Researcher: The target is the bacterial hydrogenase maturation factor HypA: MHEVSIAQSLIQILEDEMGQFENAHLKSVRVRVGELSGVVPDALLFAFEVCSKGTVADGAVLHIEEVSARGFCNVCKEEFQLEVPFLICPKCGTSDIEVLSGRELEIDNMDVENEE

The starting nanobody, numbered sequentially along its chain, is: QVQLVESGGRLVQTGGSLRLSCAASGDDFLRYRMGWFRQAPGKEREFVAAISARRGRTYYADSVAGRFTISRDNAKNTVALQMNSLKPEDTAIYYCAAKRAYSLGPEYKYWGQGTQVTVSS

Predicted starting complex, target first:
């Protein structure tokens, strides 16, 4: 399952980062997921809930920021909203475009609470 | 942008040992998960080993587990692959690769030029 593999990767990274803190726990993590990433947000949330049990991420909230697919048309010289999955300019129909956003699949930040 | 340069590939006999090294420059080494991949003639590039950015956790392909050891030296910005009990099947061009530690996708974006390892019968 693709989203399970992503959740496992996320947890590995969180364990790597949290291992430097002696008296802290993870409250939440924010992940950016682009429209062109091929990742289904609800499936990733479910996979994270299952995979995080018994790890440093147990009980942590996963926040998913969905990032819109945007492009720049090299013919029209305009930025536009991509009609996923099509990589073409909606104005002139050219495929000569640059993808500006929408391929993100990465941790943005994490919220860690220090325990006294 | 991180730049990667491999070294240490050479001809060795079956059962021998070899240590590959990869020098990283141009960015903060601690931001990168590092890996070794290999490609034999006529075959697709395959995963060999990886090491996490901060804690140095290691991961190995089944075909090399127990024979190969990946390590990193964060003070010297280097990654090493110690290869023991080499077999003719290990003959390949070996590539050092890097991806951002916070990337959740499987793709490594930064690659060295490769170093040839040849294991003779």
């Amino acid at each position: 399952m693709h989203e399970v593999s992503i959740a496992q990767s996320l947890i590995q990274i969180l364990e790597d980062e949290m291992g430097q803190f002696e008296n802290a726990h993870l409250k939440s993590v924010r992940v950016r997921v682009g429209e062109l990433s091929g990742v289904v947000p609800d499936a990733l949330l479910f996979a994270f809930e299952v995979c995080s049990k018994g790890t440093v991420a147990d009980g942590a909230v996963l926040h998913i920021e969905e990032v819109s697919a945007r492009g720049f048309c090299n013919v029209c010289k305009e930025e536009f909203q991509l009609e996923v999955p099509f990589l073409i300019c909606p104005k002139c129909g050219t495929s000569d475009i640059e993808v500006l956003s929408g391929r993100e699949l990465e941790i943005d930040n994490m919220d860690v609470e220090n325990e006294e | 942008q991180v730049q990667l340069v491999e070294s240490g590939g050479r001809l060795v006999q079956t059962g021998g040992s070899l240590r590959l090294s990869c020098a990283a420059s141009g960015d903060d080494f601690l931001r990168y998960r590092m890996g070794w991949f290999r490609q034999a003639p006529g075959k697709e590039r395959e995963f060999v080993a990886a090491i996490s950015a901060r804690r140095g956790r290691t991961y190995y392909a089944d075909s090399v587990a127990g024979r190969f050891t990946i390590s990193r030296d964060n003070a010297k910005n280097t990654v090493a692959l110690q290869m023991n009990s080499l077999k003719p099947e290990d003959t390949a061009i070996y590539y050092c690769a890097a991806k951002r530690a916070y990337s959740l996708g499987p793709e490594y974006k930064y690659w060295g030029q490769g170093t040839q390892v040849t294991v003779s019968s």

Modeller: Every structure and outcome here is a computational prediction, and none comes from an assay.

Researcher: Suppose someone swapped tyrosine 102 to phenylalanine and leucine 104 to isoleucine in the binder's CDR3. Would that be an upgrade?

Modeller: Yes, a predicted upgrade, and it becomes the parent. Phe102 gives up tyrosine's hydrogen bond to target Glu17 and its contact with Ile13, but still lies against Glu17, Ile107 and Met110. Ile104 trades target Ile6 for Ile13 within a hydrophobic patch that includes Leu10 and Val31. Both keep their backbone hydrogen bonds to the target strand, at Ile107 and Leu105 respectively. The nonpolar fit may be better, though neither substitution can be credited alone.

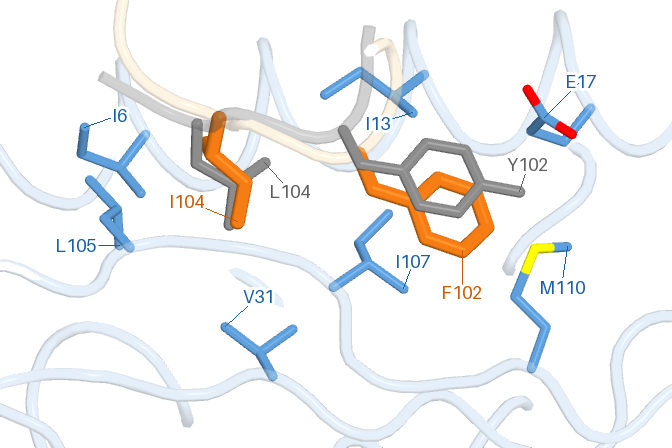
Tyrosine 102 to phenylalanine and leucine 104 to isoleucine, old side chains gray and new orange, with target Ile13, Glu17 and Ile107 among the blue residues. Throughout, dashed lines are the polar contacts of just the one model drawn; the discussion ignores those that don't recur across predictions.

Researcher: What's the verdict on serine 103 to glycine with isoleucine 104 to valine?

Modeller: Very unfavourable, with much weaker predicted binding and no reliable pose. Binder Ser103 only grazes the target, but Ile104 fills its hydrophobic patch. Valine is a carbon shorter, and glycine may loosen the backbone that pairs with the target strand.

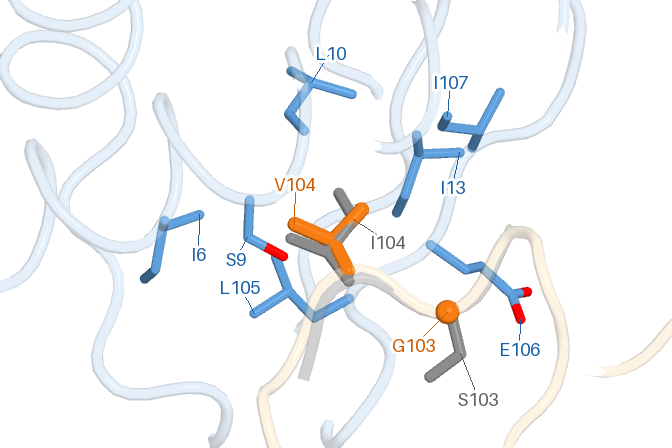
Serine 103 to glycine and isoleucine 104 to valine, near target Leu10, Ile13 and Leu105.

Researcher: Is a CDR2 variant with alanine 53 to arginine, arginine 55 to lysine and tyrosine 59 to glutamine predicted to be the better binder?

Modeller: No, predicted comparable, so the parent stays. Arg53 gains a salt bridge to target Glu17, and binder Arg33 and Arg57 gain bridges to Asp16. However, Lys55 and Gln59 lose steady contact, and binder Ser52 and Arg54 lose hydrogen bonds to Asp16. Gains and losses along this acidic helix seem to cancel.

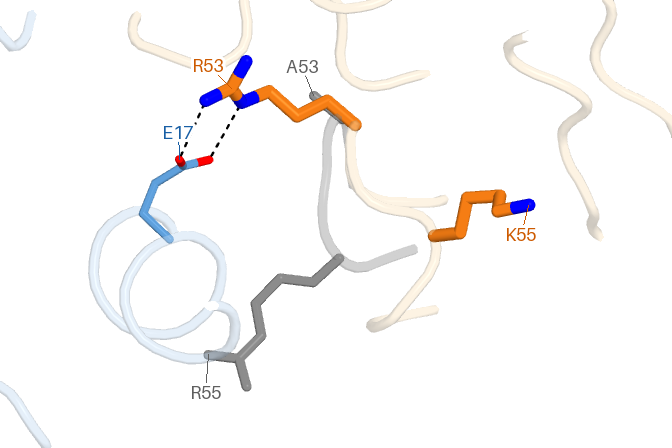
Alanine 53 to arginine and arginine 55 to lysine, with target Glu17 and the old binder laid onto the new pose.

Researcher: Briefly: alanine 53 to leucine, arginine 55 to phenylalanine, and binding?

Modeller: They severely impair it in the prediction, leaving no dependable pose. The parent's Ala53 brushes target Asp16, while Arg55 hydrogen bonds with Glu15 and Asp16. Bulky nonpolar groups probably suit that charged surface poorly.

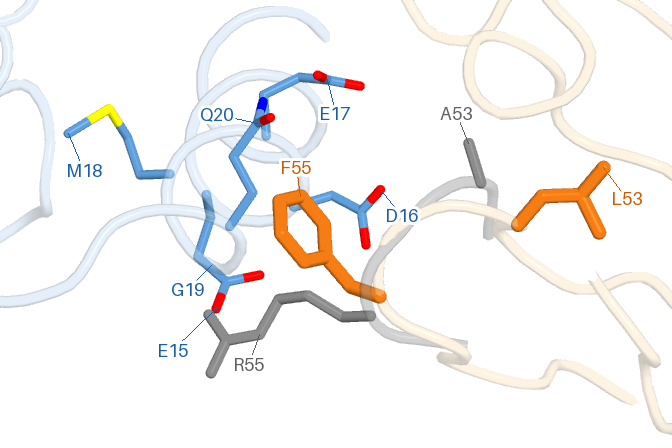
Alanine 53 to leucine and arginine 55 to phenylalanine, laid onto the parent's pose near target Glu15, Asp16 and Gly19.

Researcher: Tell me what arginine 31 to asparagine, in CDR1, and glycine 105 to asparagine, in CDR3, do to affinity.

Modeller: They raise predicted affinity, making this the parent. Binder position 31 has no steady contact either way, whereas Asn105 rests against target Leu105, which glycine hardly reaches. Binder Arg33 also gains a salt bridge to Asp16, although Ser52 and Arg54 lose hydrogen bonds there. The added packing may help, but the substitutions aren't separated.

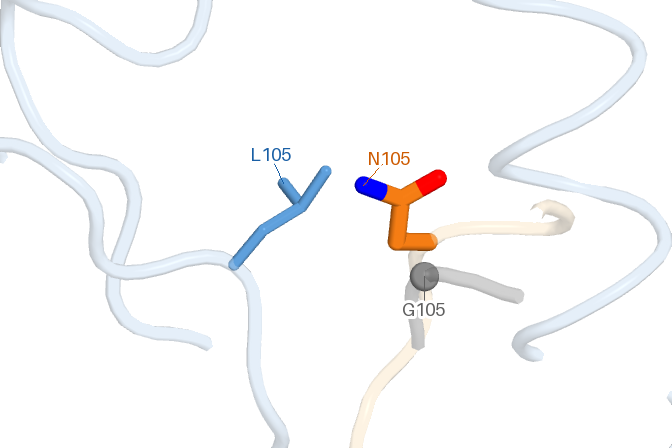
Glycine 105 to asparagine, beside target Leu105.

Researcher: Suppose someone changed lysine 99 to serine and isoleucine 104 to valine. An upgrade?

Modeller: No, a large predicted downgrade, without a trustworthy pose. The parent's Lys99 hydrogen bonds to target Ser9, which serine may be too short to reach. Both designs with Val104 lose the pose, suggesting it underfills the hydrophobic patch, though each carries another substitution.

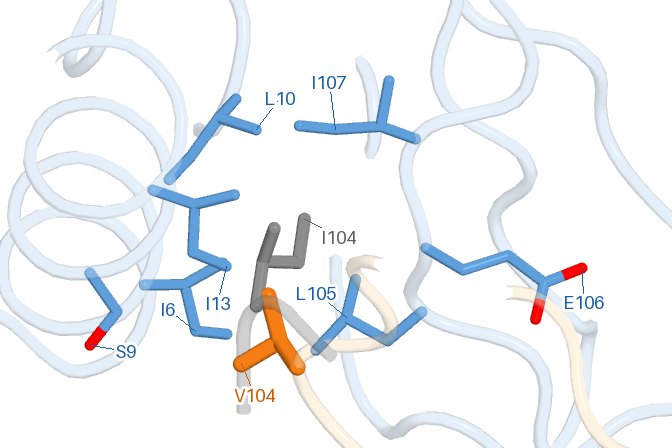
Isoleucine 104 to valine, among target Ile6, Leu10 and Ile13.

Researcher: What's the verdict on tyrosine 59 to glutamine with phenylalanine 102 to leucine?

Modeller: Unfavourable, with weaker modelled binding. Gln59 hydrogen bonds to target Gln12 but lacks tyrosine's packing and its bond to Asp16. Leu102 holds on to target Ile107 while losing Ile13 and Glu17. A ring seems better at spanning the target's helix and strand.

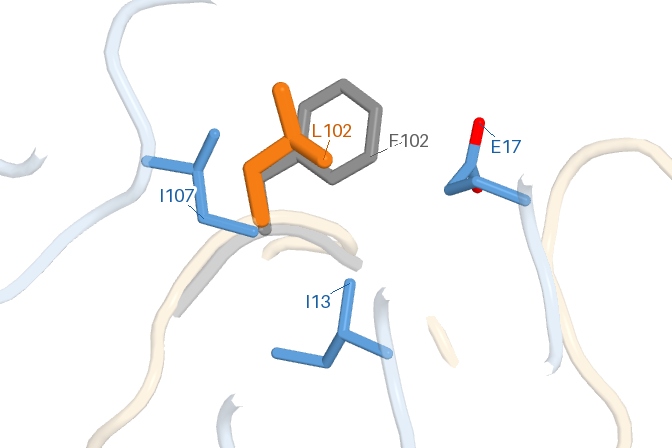
Phenylalanine 102 to leucine, with target Ile13, Glu17 and Ile107.

Researcher: Is the variant with arginine 33 to glycine and serine 103 to arginine predicted to bind better?

Modeller: No, predicted far worse, with no convincing pose. Glycine removes the CDR1 side chain that hydrogen bonds to target Gln12 and pairs with Asp16. Arg103 meanwhile puts bulk where serine only skims the target. Either could be responsible.

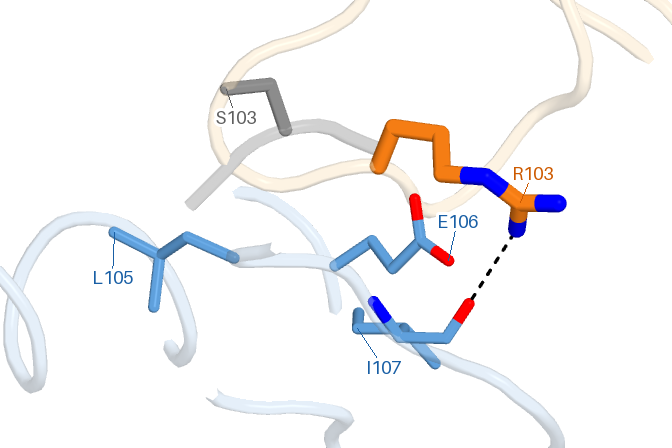
Serine 103 to arginine, near target Leu105, Glu106 and Ile107.

Researcher: Briefly: tyrosine 59 to tryptophan, serine 103 to arginine, and binding?

Modeller: They greatly impair predicted binding, even though Arg103 forms a salt bridge with target Glu106. Trp59 still touches target Asp16 but loses the hydrogen bond and the contact with Gln12. Binder Arg33 also lets go of Gln12 and gains Glu17, which Arg54 loses. The new charge pairs apparently can't offset the disturbed helix contacts.

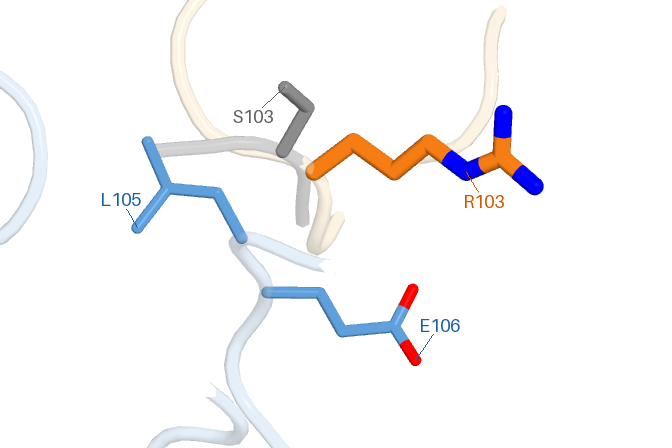
Serine 103 to arginine, beside target Leu105 and Glu106.

Researcher: Tell me what arginine 57 to tyrosine and proline 106 to glutamate do to affinity.

Modeller: They lower it sharply in the model, and the pose becomes uncertain. The parent's Arg57 hydrogen bonds to the backbone of target Glu15, and Pro106 nestles against Ser5 and Ile6. Losing a positive charge and adding a negative one plausibly hurts against this acidic target, as might losing proline's rigidity.

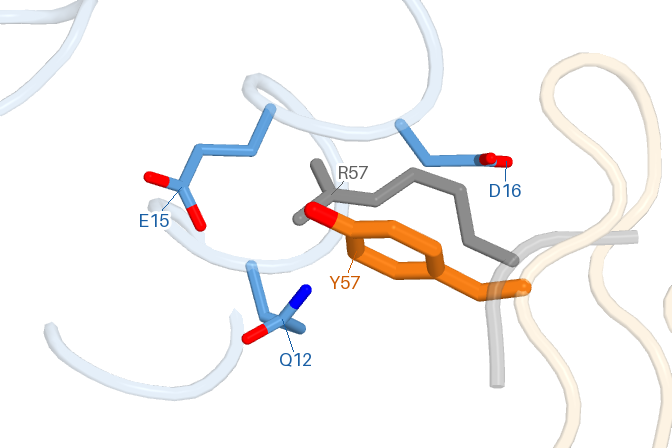
Arginine 57 to tyrosine, near target Gln12, Glu15 and Asp16.

Researcher: Suppose someone made arginine 55 to isoleucine, isoleucine 104 to leucine and asparagine 105 to glycine. Would binding improve?

Modeller: No, it's a steep predicted downgrade. Ile55 touches target Asp16 and Gln20 without arginine's hydrogen bonds, and Gly105 makes only glancing contact. Leu104 keeps the hydrophobic patch but loses the backbone bond to target Ser9. Binder Lys99 loses Ser9 too, and Pro106 leaves Ser5 and Ile6, suggesting CDR3 sits less snugly.

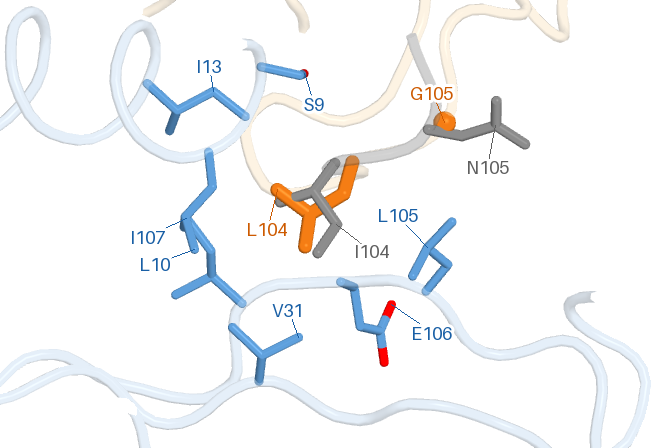
Isoleucine 104 to leucine and asparagine 105 to glycine, near target Ser9, Leu10 and Leu105.

Researcher: What's the verdict on serine 52 to glutamine with isoleucine 104 to leucine?

Modeller: Strongly unfavourable for predicted binding. Gln52 touches target Asp16 as serine does, but binder Arg33 and Tyr59 lose their bonds to that aspartate, perhaps crowded out by the longer side chain. Leu104 again lacks the bond to target Ser9, so isoleucine's branching may seat the loop better.

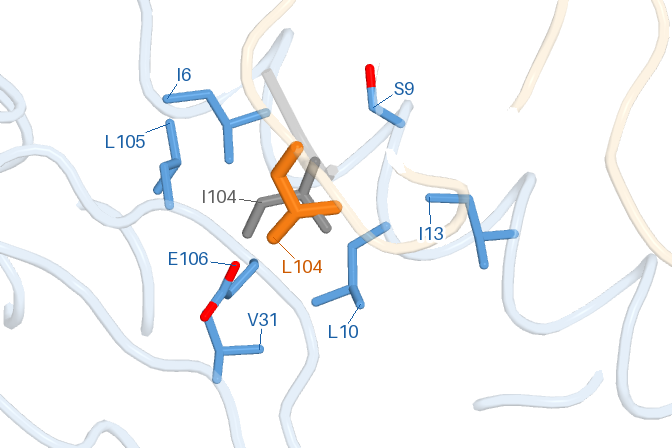
Isoleucine 104 to leucine, with target Ser9, Leu10 and Val31.

Researcher: Is the variant with phenylalanine 102 to asparagine and proline 106 to serine predicted to be better?

Modeller: No, predicted much worse. Asn102 keeps the backbone pairing with target Ile107 and adds a hydrogen bond there, but loses the ring's packing against Ile13, Glu17 and Ile107. Ser106 retains target Ser5 and loses Ile6. Polar groups seem poor replacements for these nonpolar contacts.

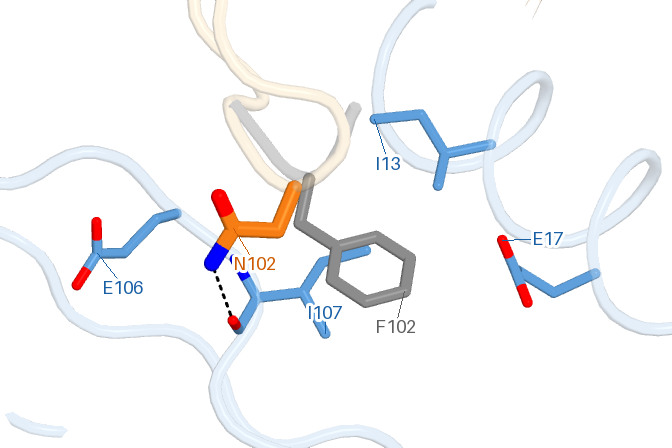
Phenylalanine 102 to asparagine, with target Ile13, Glu17 and Ile107.

Researcher: Briefly: serine 52 to proline, arginine 54 to asparagine, arginine 55 to glycine, and binding?

Modeller: They improve predicted binding, and this becomes the parent. Pro52 keeps the contact with target Asp16, but Asn54 gives up the salt bridge to Glu17, Gly55 has no steady contact, and binder Arg57 loses its hold on Asp16 and the Glu15 backbone. The contacts don't explain the gain. Proline, asparagine and glycine are common in turns, so CDR2 may adopt its shape more easily.

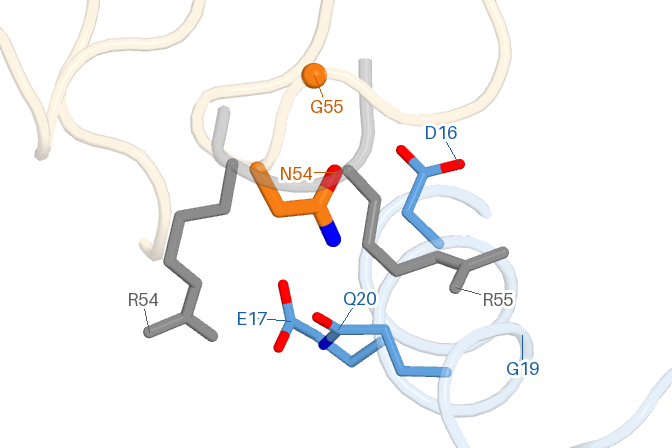
Arginine 54 to asparagine and arginine 55 to glycine, near target Asp16, Glu17 and Gln20.

Researcher: Tell me what tyrosine 59 to valine, phenylalanine 102 to tryptophan and asparagine 105 to aspartate do to affinity.

Modeller: They lower the computed affinity. Val59 loses target Asp16 and scarcely reaches Gln12, although binder Arg57 gains a salt bridge to Asp16. Trp102 trades target Ile13 for Met110, and Asp105 stays against target Leu105 while adding negative charge. Losing tyrosine is a plausible cause, but any of them could contribute.

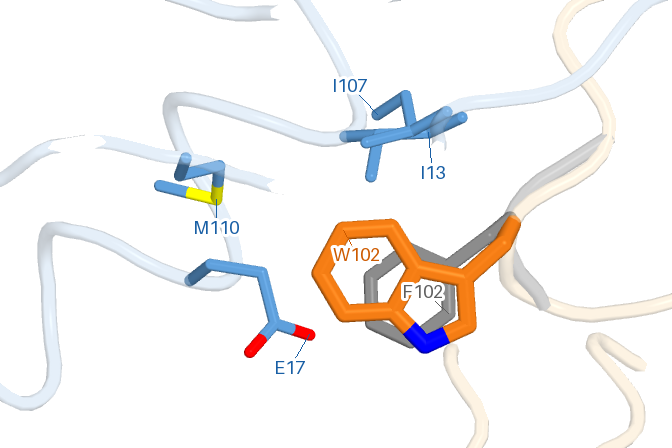
Phenylalanine 102 to tryptophan, with target Ile13, Ile107 and Met110.

Researcher: Suppose someone swapped arginine 33 to histidine and phenylalanine 102 to alanine. An upgrade?

Modeller: No, a major predicted downgrade, with no credible pose. Histidine is shorter and mostly neutral, so it's unlikely to preserve the salt bridge with target Asp16. Alanine presumably leaves a gap where the ring meets target Ile13 and Ile107.

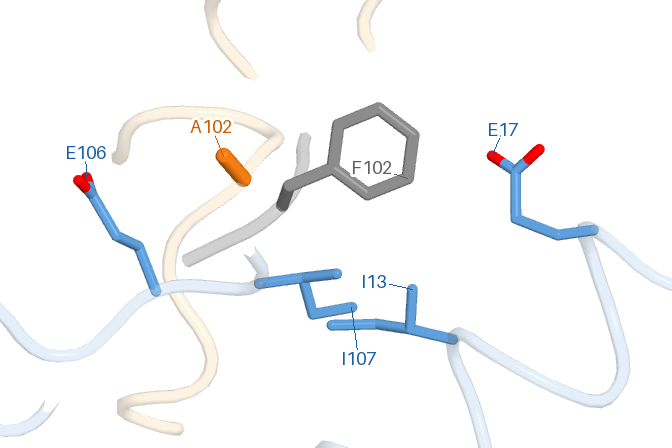
Phenylalanine 102 to alanine, near target Ile13, Glu17 and Ile107.

Researcher: What's the verdict on arginine 33 to valine with proline 52 to alanine?

Modeller: Very unfavourable, with far weaker expected binding. Val33 loses the bonds to target Gln12 and Asp16, and Ala52 no longer reaches Asp16. Every design replacing Arg33 fares badly, suggesting its length and charge matter, though it never changes alone.

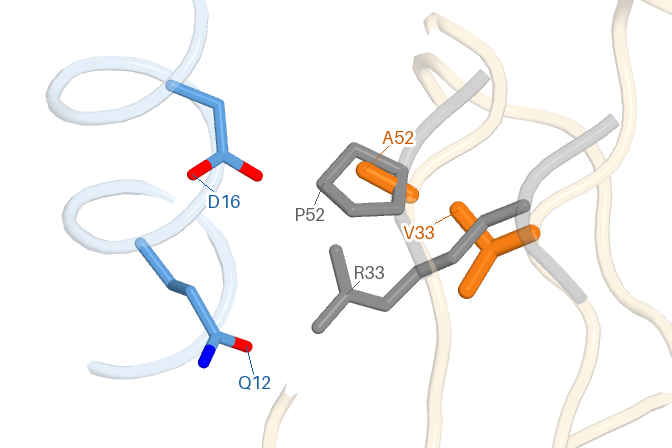
Arginine 33 to valine and proline 52 to alanine, facing target Gln12 and Asp16.

Researcher: Is the variant with arginine 57 to lysine, serine 103 to asparagine and isoleucine 104 to tyrosine predicted to be better?

Modeller: No, predicted far worse, with no settled pose. Lysine keeps the charge that pairs binder position 57 with target Glu15, and Ser103 has only light contacts to lose. My main suspect is Tyr104, probably too large for the space by target Leu10 and Val31.

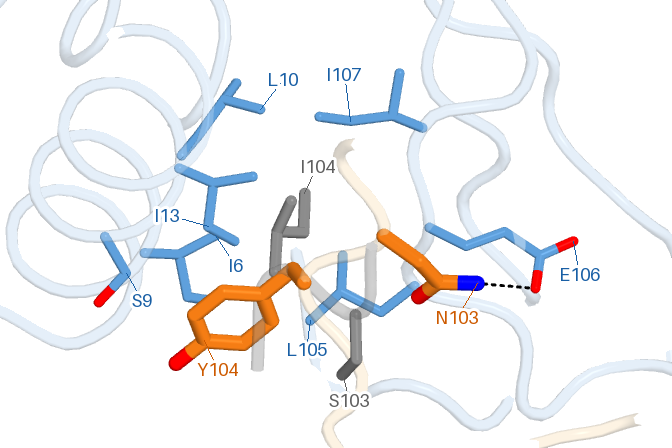
Serine 103 to asparagine and isoleucine 104 to tyrosine, near target Leu10, Ile13 and Leu105.

Researcher: Briefly: asparagine 54 to arginine, isoleucine 104 to aspartate, and binding?

Modeller: They badly impair modelled binding, and no clear pose emerges. Asn54 only brushes the target helix, and earlier parents tolerate arginine there. Asp104 is the likelier cause, since it would bury a charge against target Ile6, Leu10 and Val31.

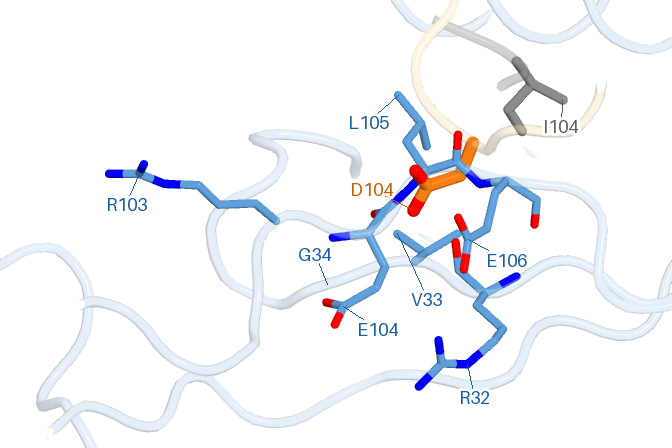
Asparagine 54's companion substitution, isoleucine 104 to aspartate, laid onto the parent's pose near target Val33, Glu104 and Leu105.

Researcher: Which design is best overall?

Modeller: The current parent, carrying Asn31, Pro52, Asn54, Gly55, Phe102, Ile104 and Asn105. It's predicted to bind far better than the starting design, with a confidently modelled interface.

Its sequence is: QVQLVESGGRLVQTGGSLRLSCAASGDDFLNYRMGWFRQAPGKEREFVAAIPANGGRTYYADSVAGRFTISRDNAKNTVALQMNSLKPEDTAIYYCAAKRAFSINPEYKYWGQGTQVTVSS

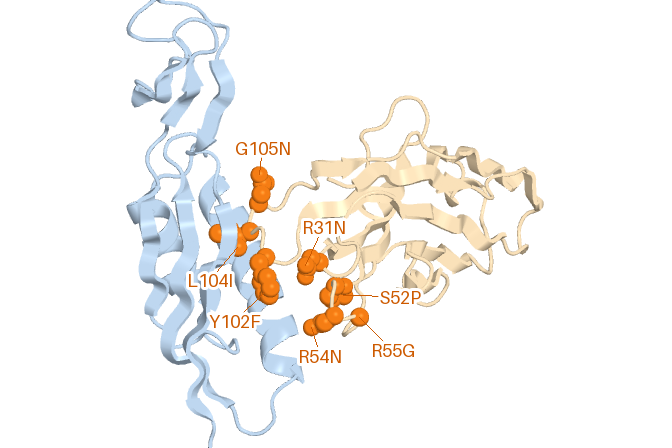
The final complex, target pale blue and binder pale orange, with side chains that differ from the start as orange spheres.

Researcher: What does this target want from a binder?

Modeller: The predictions favour a CDR3 that pairs its backbone with target Leu105 and Ile107 and covers the neighbouring hydrophobic surface. That means isoleucine at binder position 104, phenylalanine at 102 and a small serine between them. Binder Lys99, Asn105 and Pro106 support it by meeting target Ser9, Leu105 and Ile6 respectively.

Along the target helix, they favour long cations and a polar ring: binder Arg33 and Tyr59 for Gln12 and Asp16, and Arg57 for Glu15. Compact, turn-friendly residues suit binder positions 52, 54 and 55.

Since the substitutions come in groups, individual preferences remain inferences. The predictions argue against shrinking, enlarging or charging binder position 104, removing the ring at 102, replacing Arg33 and putting bulky nonpolar groups in the CDR2 turn. An extra salt bridge alone is no assurance of better predicted binding.